# Designing a minibinder against a SET domain methyltransferase

The target is a SET domain-containing protein-lysine N-methyltransferase from Ignavibacteriota, and the sequence used may represent just one domain of it. The binding site combines target loop residues L4, H37, T98, R99 and W100 with strand residues Y40, T66, K101, T102 and R104. Every structure and outcome here is a prediction, with no binding measurements behind it.

Target sequence: MKSLDKGWEDKFVIKKSKIKGAGKGVFATKEIKKGEHIGYYTGKAIKAKQLDKEPYISSLFILQITKNHFIYGEGKESNFVSFINHSNKPNAELIVSTRWKTGRIAAIRKIKPGEEIFYNYSDGYWKALEKTPG

Starting binder, 89 residues: QPPPPPNASDPESKAWLENGPQFDSPEEGLEILQDMVEFGDLSAESLQNIIDILKDMAEHIELMGGDPELMAEAQRLLEEVERMFEAAQ

A model of the two together, with the target as the first chain:
């Protein structure tokens, strides 16, 4: 169970993003096939009532699975997937399972070694940023 | 580090989750589904729903490390339910 995406370092590395101002990002070090699983977004499970309090209210690392199930993608329970950045021209996608309460990233096309991994963040994320301007 | 996106739910996935048995792990799910198959009075619609759940479970087992005993159990139950569904047509 705690072996989710064990060995991810064989295919991925975290380093400075090619997107100006985005900090770090995730890059492929080997070829990733279309449809291939990249990793689960891991972290502490949070209910909606907890989002109004620290550390969650000010966190930029909250993944929503359902209306009342979120994953807090910071700290020791988080993993490399939290560093994957957004693009309007992504090479990966977020796949959500409400049954298993998981979010995972999978490639939507072949990804070459050296490419940065991106997926498209949803409208809900951007609307939340509008309500909490920084 | 950009924030993670909110969930964009798939309506078809929600329908079978809301109508099917609830469980938090493949081990628990297989126990529940096995009991339903053994003792339930299952319609063709219920059998199709169980098939969909077992296929989703098998994918989940594979991605979580591919426990071969658990996968074999899921596949055996899937094959049994597929036979029952065929018989119920």
């Amino acid at each position: 169970m705690k072996s989710l995406d064990k060995g991810w370092e064989d295919k991925f590395v975290i380093k400075k993003s090619k997107i100006k101002g985005a900090g770090k990002g995730v890059f492929a070090t080997k070829e990733i096939k279309k449809g291939e699983h990249i990793g689960y977004y891991t972290g502490k499970a949070i209910k909606a009532k907890q989002l109004d309090k620290e550390p969650y209210i000010s966190s930029l690392f909250i993944l929503q699975i359902t209306k009342n199930h979120f994953i807090y993608g910071e700290g020791k329970e988080s993993n490399f997937v939290s560093f994957i950045n957004h693009s309007n021209k992504p090479n990966a996608e977020l796949i959500v399972s409400t049954r298993w309460k998981t979010g995972r990233i999978a490639a939507i096309r072949k990804i070459k070694p050296g490419e940065e991994i991106f997926y498209n963040y949803s409208d809900g994320y951007w609307k939340a940023l509008e309500k909490t301007p920084g | 580090q950009p924030p993670p996106p909110p969930n964009a739910s798939d309506p078809e996935s929600k329908a079978w989750l809301e109508n099917g048995p609830q469980f938090d792990s493949p081990e628990e799910g297989l126990e529940i589904l096995q009991d339903m198959v053994e003792f339930g009075d299952l319609s063709a619609e219920s059998l199709q729903n169980i098939i969909d759940i077992l296929k989703d479970m098998a994918e989940h087992i594979e991605l979580m490390g591919g426990d071969p005993e658990l996968m074999a159990e899921a596949q055996r139950l899937l094959e049994e339910v597929e036979r029952m569904f065929e018989a119920a047509q």

Each variant is built from, and compared with, the best design so far, called the template. Mutations always refer to the binder.

## Helix 3 and target W100

The first variant is M57N. Binder M57, in helix 3, lies against target W100. The variant comes out behind in the prediction and is not carried forward. It has no reliable docked pose, so its contacts cannot be read. A likely explanation is that short, polar asparagine covers a tryptophan ring less well than flexible, nonpolar methionine.

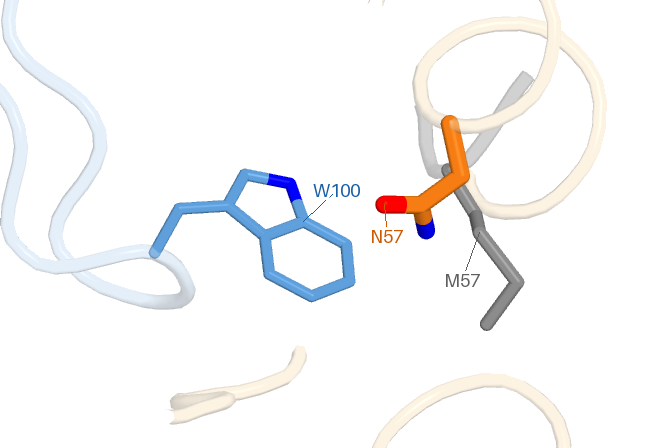
M57N beside target W100, with the variant overlaid on the template's pose; close-ups show old side chains in gray, new ones in orange and target residues in blue. These views use one predicted model apiece and draw its polar contacts as dashes; a bond that most other predictions lack is treated as absent in the text.

## The rim of the interface and the scaffold behind it

S13I changes a helix 1 serine that has no lasting contact with the target. Computed binding goes up sharply, and this variant becomes the template. The binder now docks differently, yet I13 has no lasting target contact either. Isoleucine may alter the binder's own packing, but the contacts do not explain the gain.

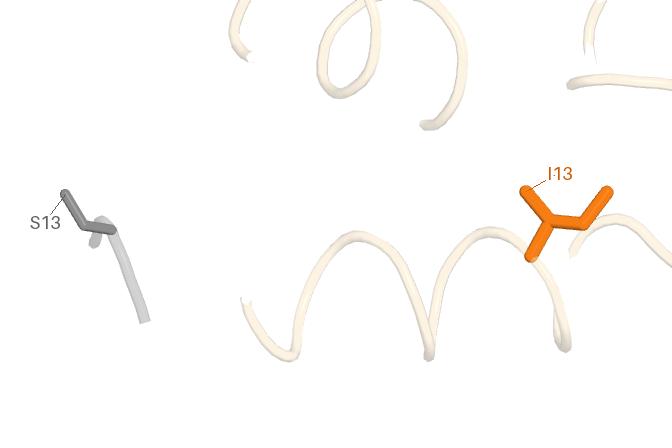
S13I, with the earlier binder overlaid on the variant's pose and no target residue near enough to draw.

R76E reverses a charge in helix 4, where the arginine does not engage the target. The variant ranks about the same, so R76 stays. The glutamate also makes no stable contact, which probably explains why the charge matters little.

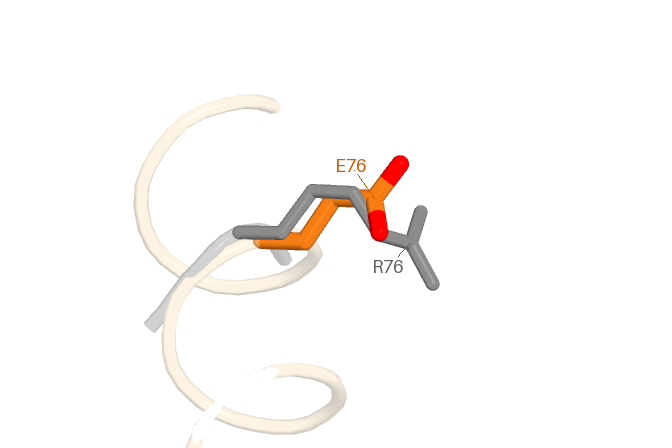
R76E, with no target residue close enough to show.

G40A adds a methyl group to a binder loop glycine that has no regular target partner. Computed binding is essentially unchanged, and the template is kept. Alanine finds no partner either, suggesting that the loop accepts it without benefit.

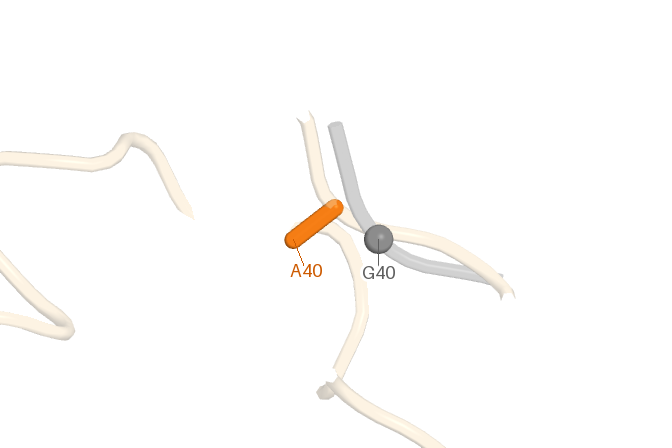
G40A in the binder, with no target residue within drawing range.

P5A replaces a proline in the binder's N-terminal loop, also without a stable target contact. The prediction comes out level, and P5 remains. Alanine gains no contact, while elsewhere binder M64 loses its packing against target Y40, apparently at little cost.

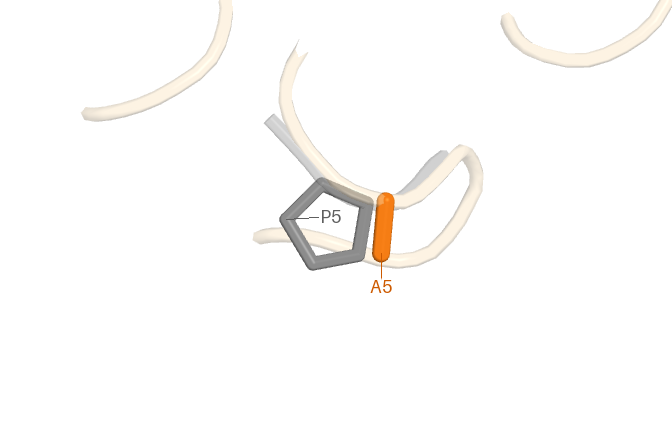
P5A, with no target residue near enough to appear.

G29A alters a helix 2 glycine that makes no consistent contact with the target. The variant is a better predicted binder and takes over as the template. A29 now rests against target W100, although binder M64 again loses target Y40. The added methyl group plausibly fills space beside the tryptophan ring, and alanine also favors a helix more than glycine does.

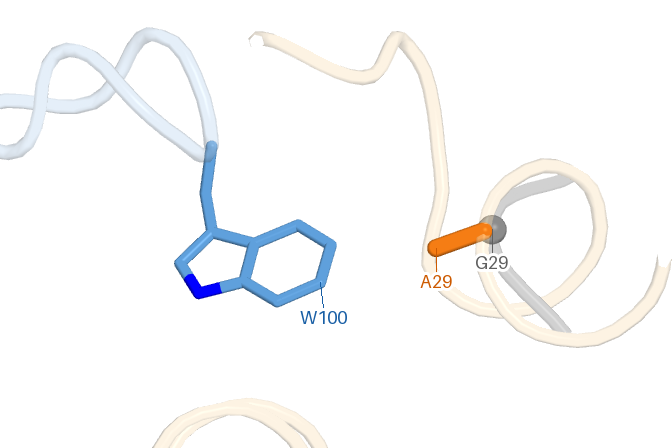
G29A next to target W100.

A58K puts a long, charged side chain in helix 3, in place of an alanine that does not engage the target. Computed binding hardly moves, so the alanine stays. K58 forms no lasting contact despite following M57 in sequence. Neighbors in a helix point about 100 degrees apart, so it probably faces away from the site.

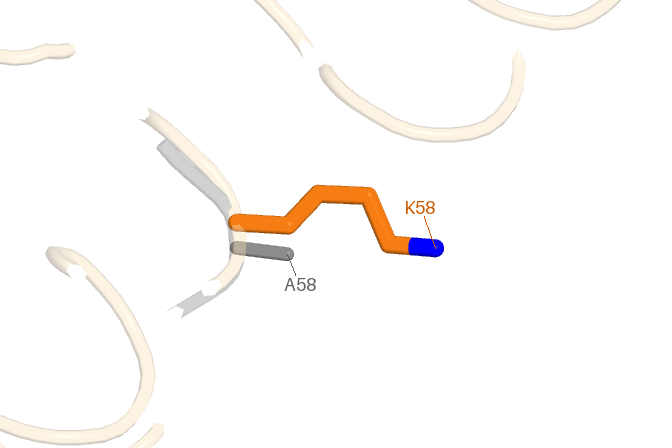
A58K, with no target residue close enough to draw.

## The face that meets target R99, W100, K101 and R104

The next variant combines P26A, M57Q, E59H and L63V. In the template, binder P26 grazes target W100 and M57 packs against it. Binder E59 brushes target R104, while L63 sits against target H37, Y40 and R104. The variant ranks far worse and is dropped. No dependable pose emerges. A polar residue at 57, as in M57N, and a shorter one at 63 could both weaken packing, but their effects cannot be separated from the others.

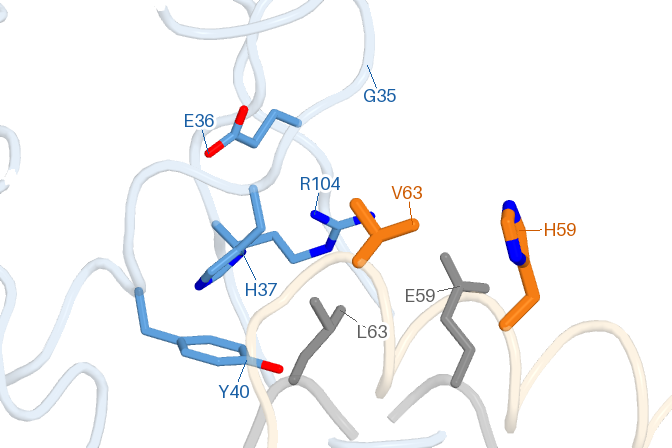
L63V and E59H overlaid on the template's pose, near target residues including H37, Y40 and R104.

F23Q changes a binder loop residue whose ring lies against target R99 and W100 and whose backbone hydrogen-bonds to the backbone of R99. Computed binding goes down steeply, so F23 is retained. The variant cannot be placed on the target with confidence. Glutamine has the same backbone groups, which points to the lost ring as the cause. Phenylalanine offers a flat, nonpolar surface suited to both arginine and tryptophan, and that packing may hold the backbone in position.

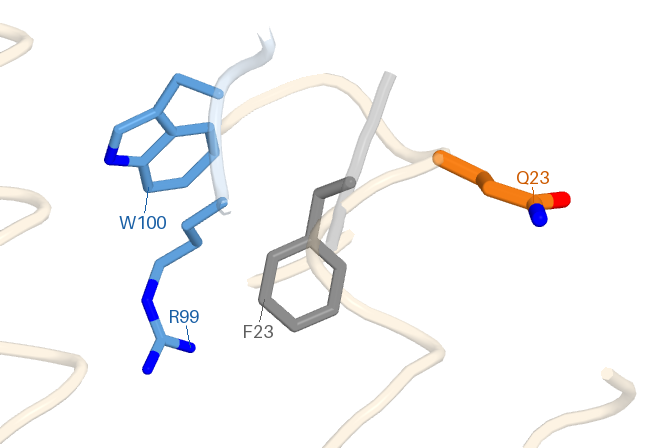
F23Q with target R99 and W100.

P21Q, F23W, D24W and D56W come together. Binder P21 only skims target R99, and F23 makes the contacts just described. Binder D24 forms a salt bridge with target K101, while D56, in helix 3, forms one with target R99 and hydrogen-bonds to W100. This is a much poorer predicted binder, and the template stands. Its pose is uncertain. Removing the two carboxylates probably leaves the target's positive charges unpaired, and three tryptophans may crowd the site, though no one mutation can be blamed.

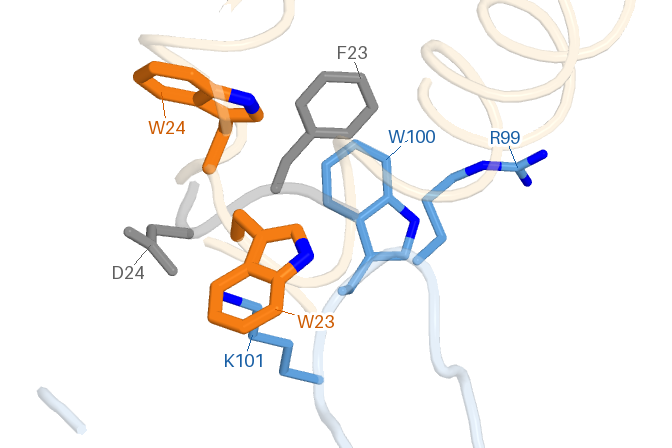
F23W and D24W overlaid on the template's pose, with target R99, W100 and K101.

Another variant carries Q22N, H60L, L63N and M64Q. Binder loop residue Q22 lightly touches target T66, T98, R99 and K101. In helix 3, H60 packs against target W100, L63 against H37, Y40 and R104, and M64 against L4. The variant comes out far behind in the prediction and is set aside.

It still docks, with N22 against target R99 and K101, L60 against W100, N63 against H37 and Y40, and Q64 against L4 and Y40. Position 63 no longer reaches target R104. Amides at 63 and 64 may suit this partly nonpolar patch poorly, since burying them costs hydrogen bonds to water. The individual effects are unresolved, but similar contacts evidently need not mean similar predicted binding.

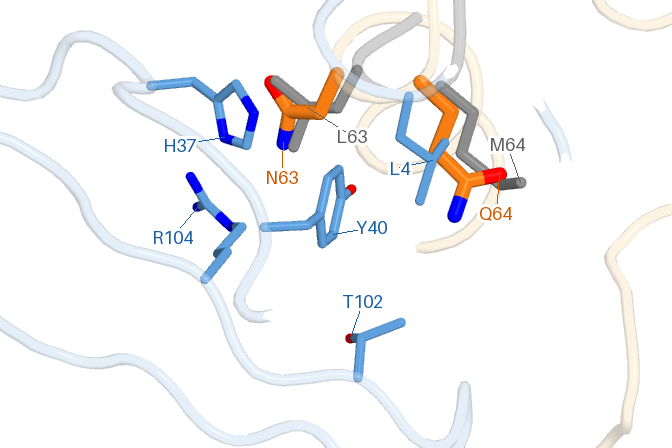
L63N and M64Q among target L4, H37, Y40, T102 and R104.

## The flanking helices and the central contacts

P11S and K14L in helix 1 are combined with P26A in helix 2 and M84A in helix 4. Of the original residues, only P26 touches the target, just grazing W100. The variant ranks better and becomes the template, with all four mutations carried forward. A26 still grazes target W100, the other three make no stable contact, and binder M64 regains target Y40. That contact or a change within the binder might help, but no mutation can be credited alone. P26A is tolerated here, making it an unlikely main cause of the earlier decline alongside M57Q, E59H and L63V.

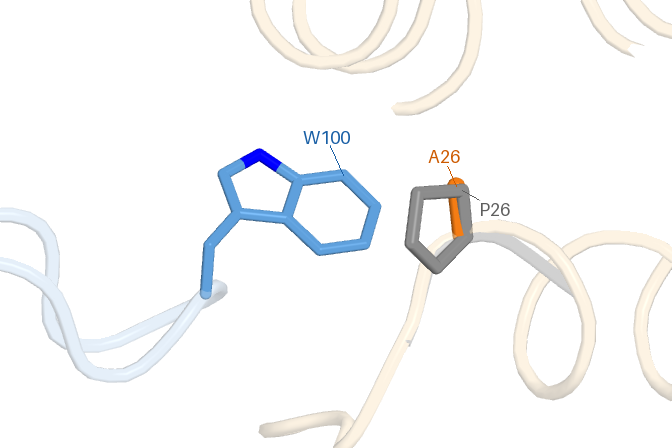
P26A beside target W100.

Q22N, I53V, E59D and L63F are next tested as a group. Binder Q22 skims target T66, T98, R99 and K101, and I53, in helix 3, packs against R99. Binder E59 brushes target R104, and L63 meets H37, Y40 and R104. Computed binding goes down a long way, and the mutations are discarded. There is no trustworthy pose. Valine may cover less of target R99, and phenylalanine may fit poorly in leucine's space, but neither effect is isolated.

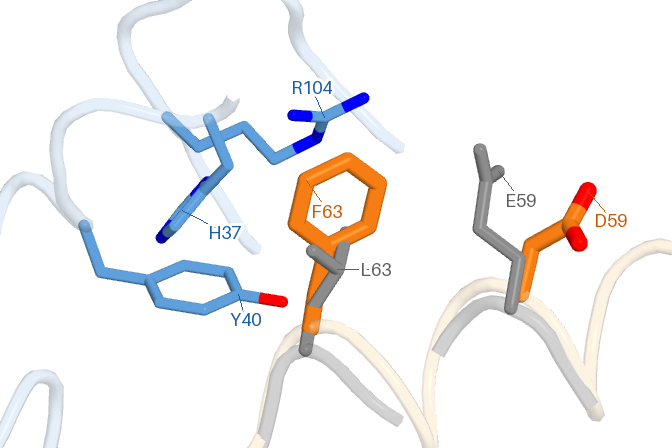
L63F and E59D overlaid on the template's pose, with target H37, Y40 and R104.

A15E introduces a negative charge at a helix 1 position with no regular target contact. The variant is about as good a predicted binder as the template, which is kept. E15 finds no partner, so an acid apparently adds little unless it can reach one of the target's basic residues.

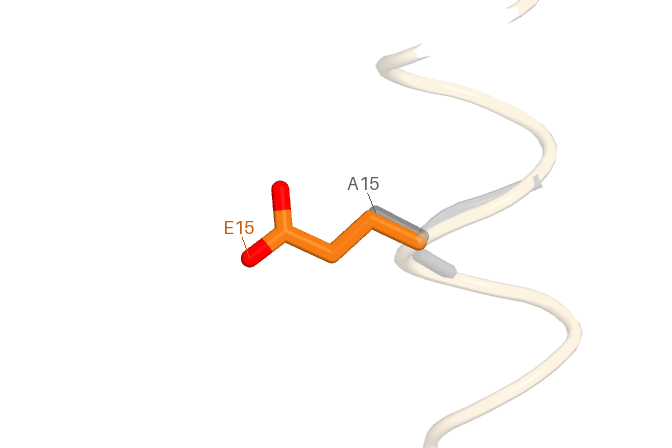
A15E, with no target residue near enough to show.

Q22R, D24E, I53V and H60L form another combination. Binder Q22 lightly contacts target T66, T98, R99 and K101, while D24 pairs with K101, I53 packs against R99 and H60 against W100. The variant ranks much worse and is not adopted. Its docking is too uncertain to yield contacts. Arginine at 22 could be repelled by target R99 and K101, and glutamate's extra length could disturb the salt bridge. Either is conjecture with four changes at once.

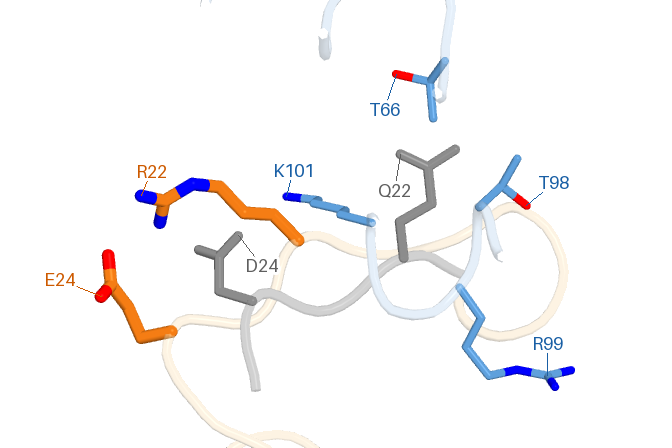
Q22R and D24E overlaid on the template's pose, with target T66, T98, R99 and K101.

S9P places a rigid proline at a binder loop position with no lasting target contact. The prediction shows no real change, and S9 stays. Proline does not engage the target either, and the loop seems to accommodate it.

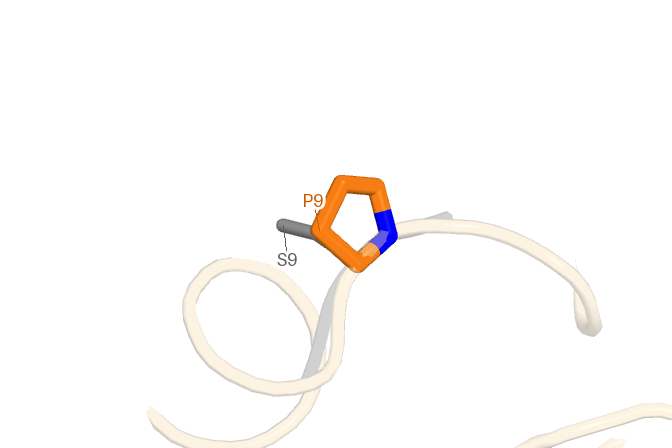
S9P, with no target residue within drawing range.

## What the target wants from a binder

The best design carries P11S, S13I, K14L, P26A, G29A and M84A. It comes out far ahead of the start in the prediction, with a confidently modelled interface.

Final binder: QPPPPPNASDSEILAWLENGPQFDSAEEALEILQDMVEFGDLSAESLQNIIDILKDMAEHIELMGGDPELMAEAQRLLEEVERAFEAAQ

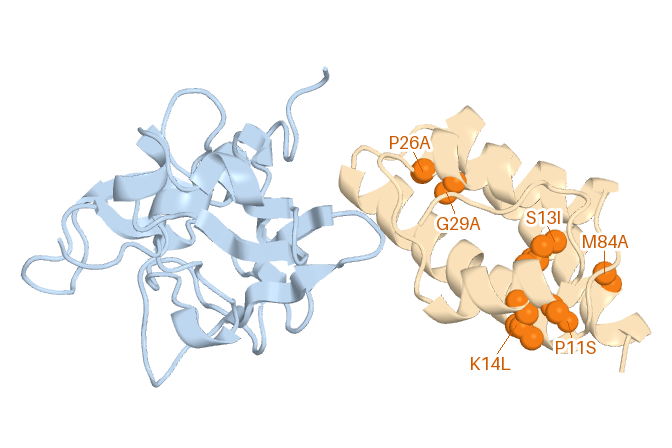
The final complex, with the target in pale blue, the binder in pale orange and side chains that differ from the start as orange spheres.

The predictions favor close packing around target R99 and W100. Single mutations support phenylalanine at binder position 23, methionine at 57 and a small alanine at 29. Binder I53 against target R99 and H60 against W100 complete this cluster.

The favored design also pairs acids with the target's bases: binder D24 with K101, and D56 with R99, with a further hydrogen bond from D56 to W100. Nonpolar binder L63 covers target H37, Y40 and R104, and M64 covers L4 and Y40. Support for keeping D24, I53, D56, H60, L63 and M64 is less direct, because they change only in combinations.

The predictions argue against polar amides in place of F23 or M57, and against replacing several central contacts at once. Most single mutations outside the interface are neutral, but isoleucine at binder position 13 is strongly favored, so a residue can matter to predicted binding without steadily touching the target.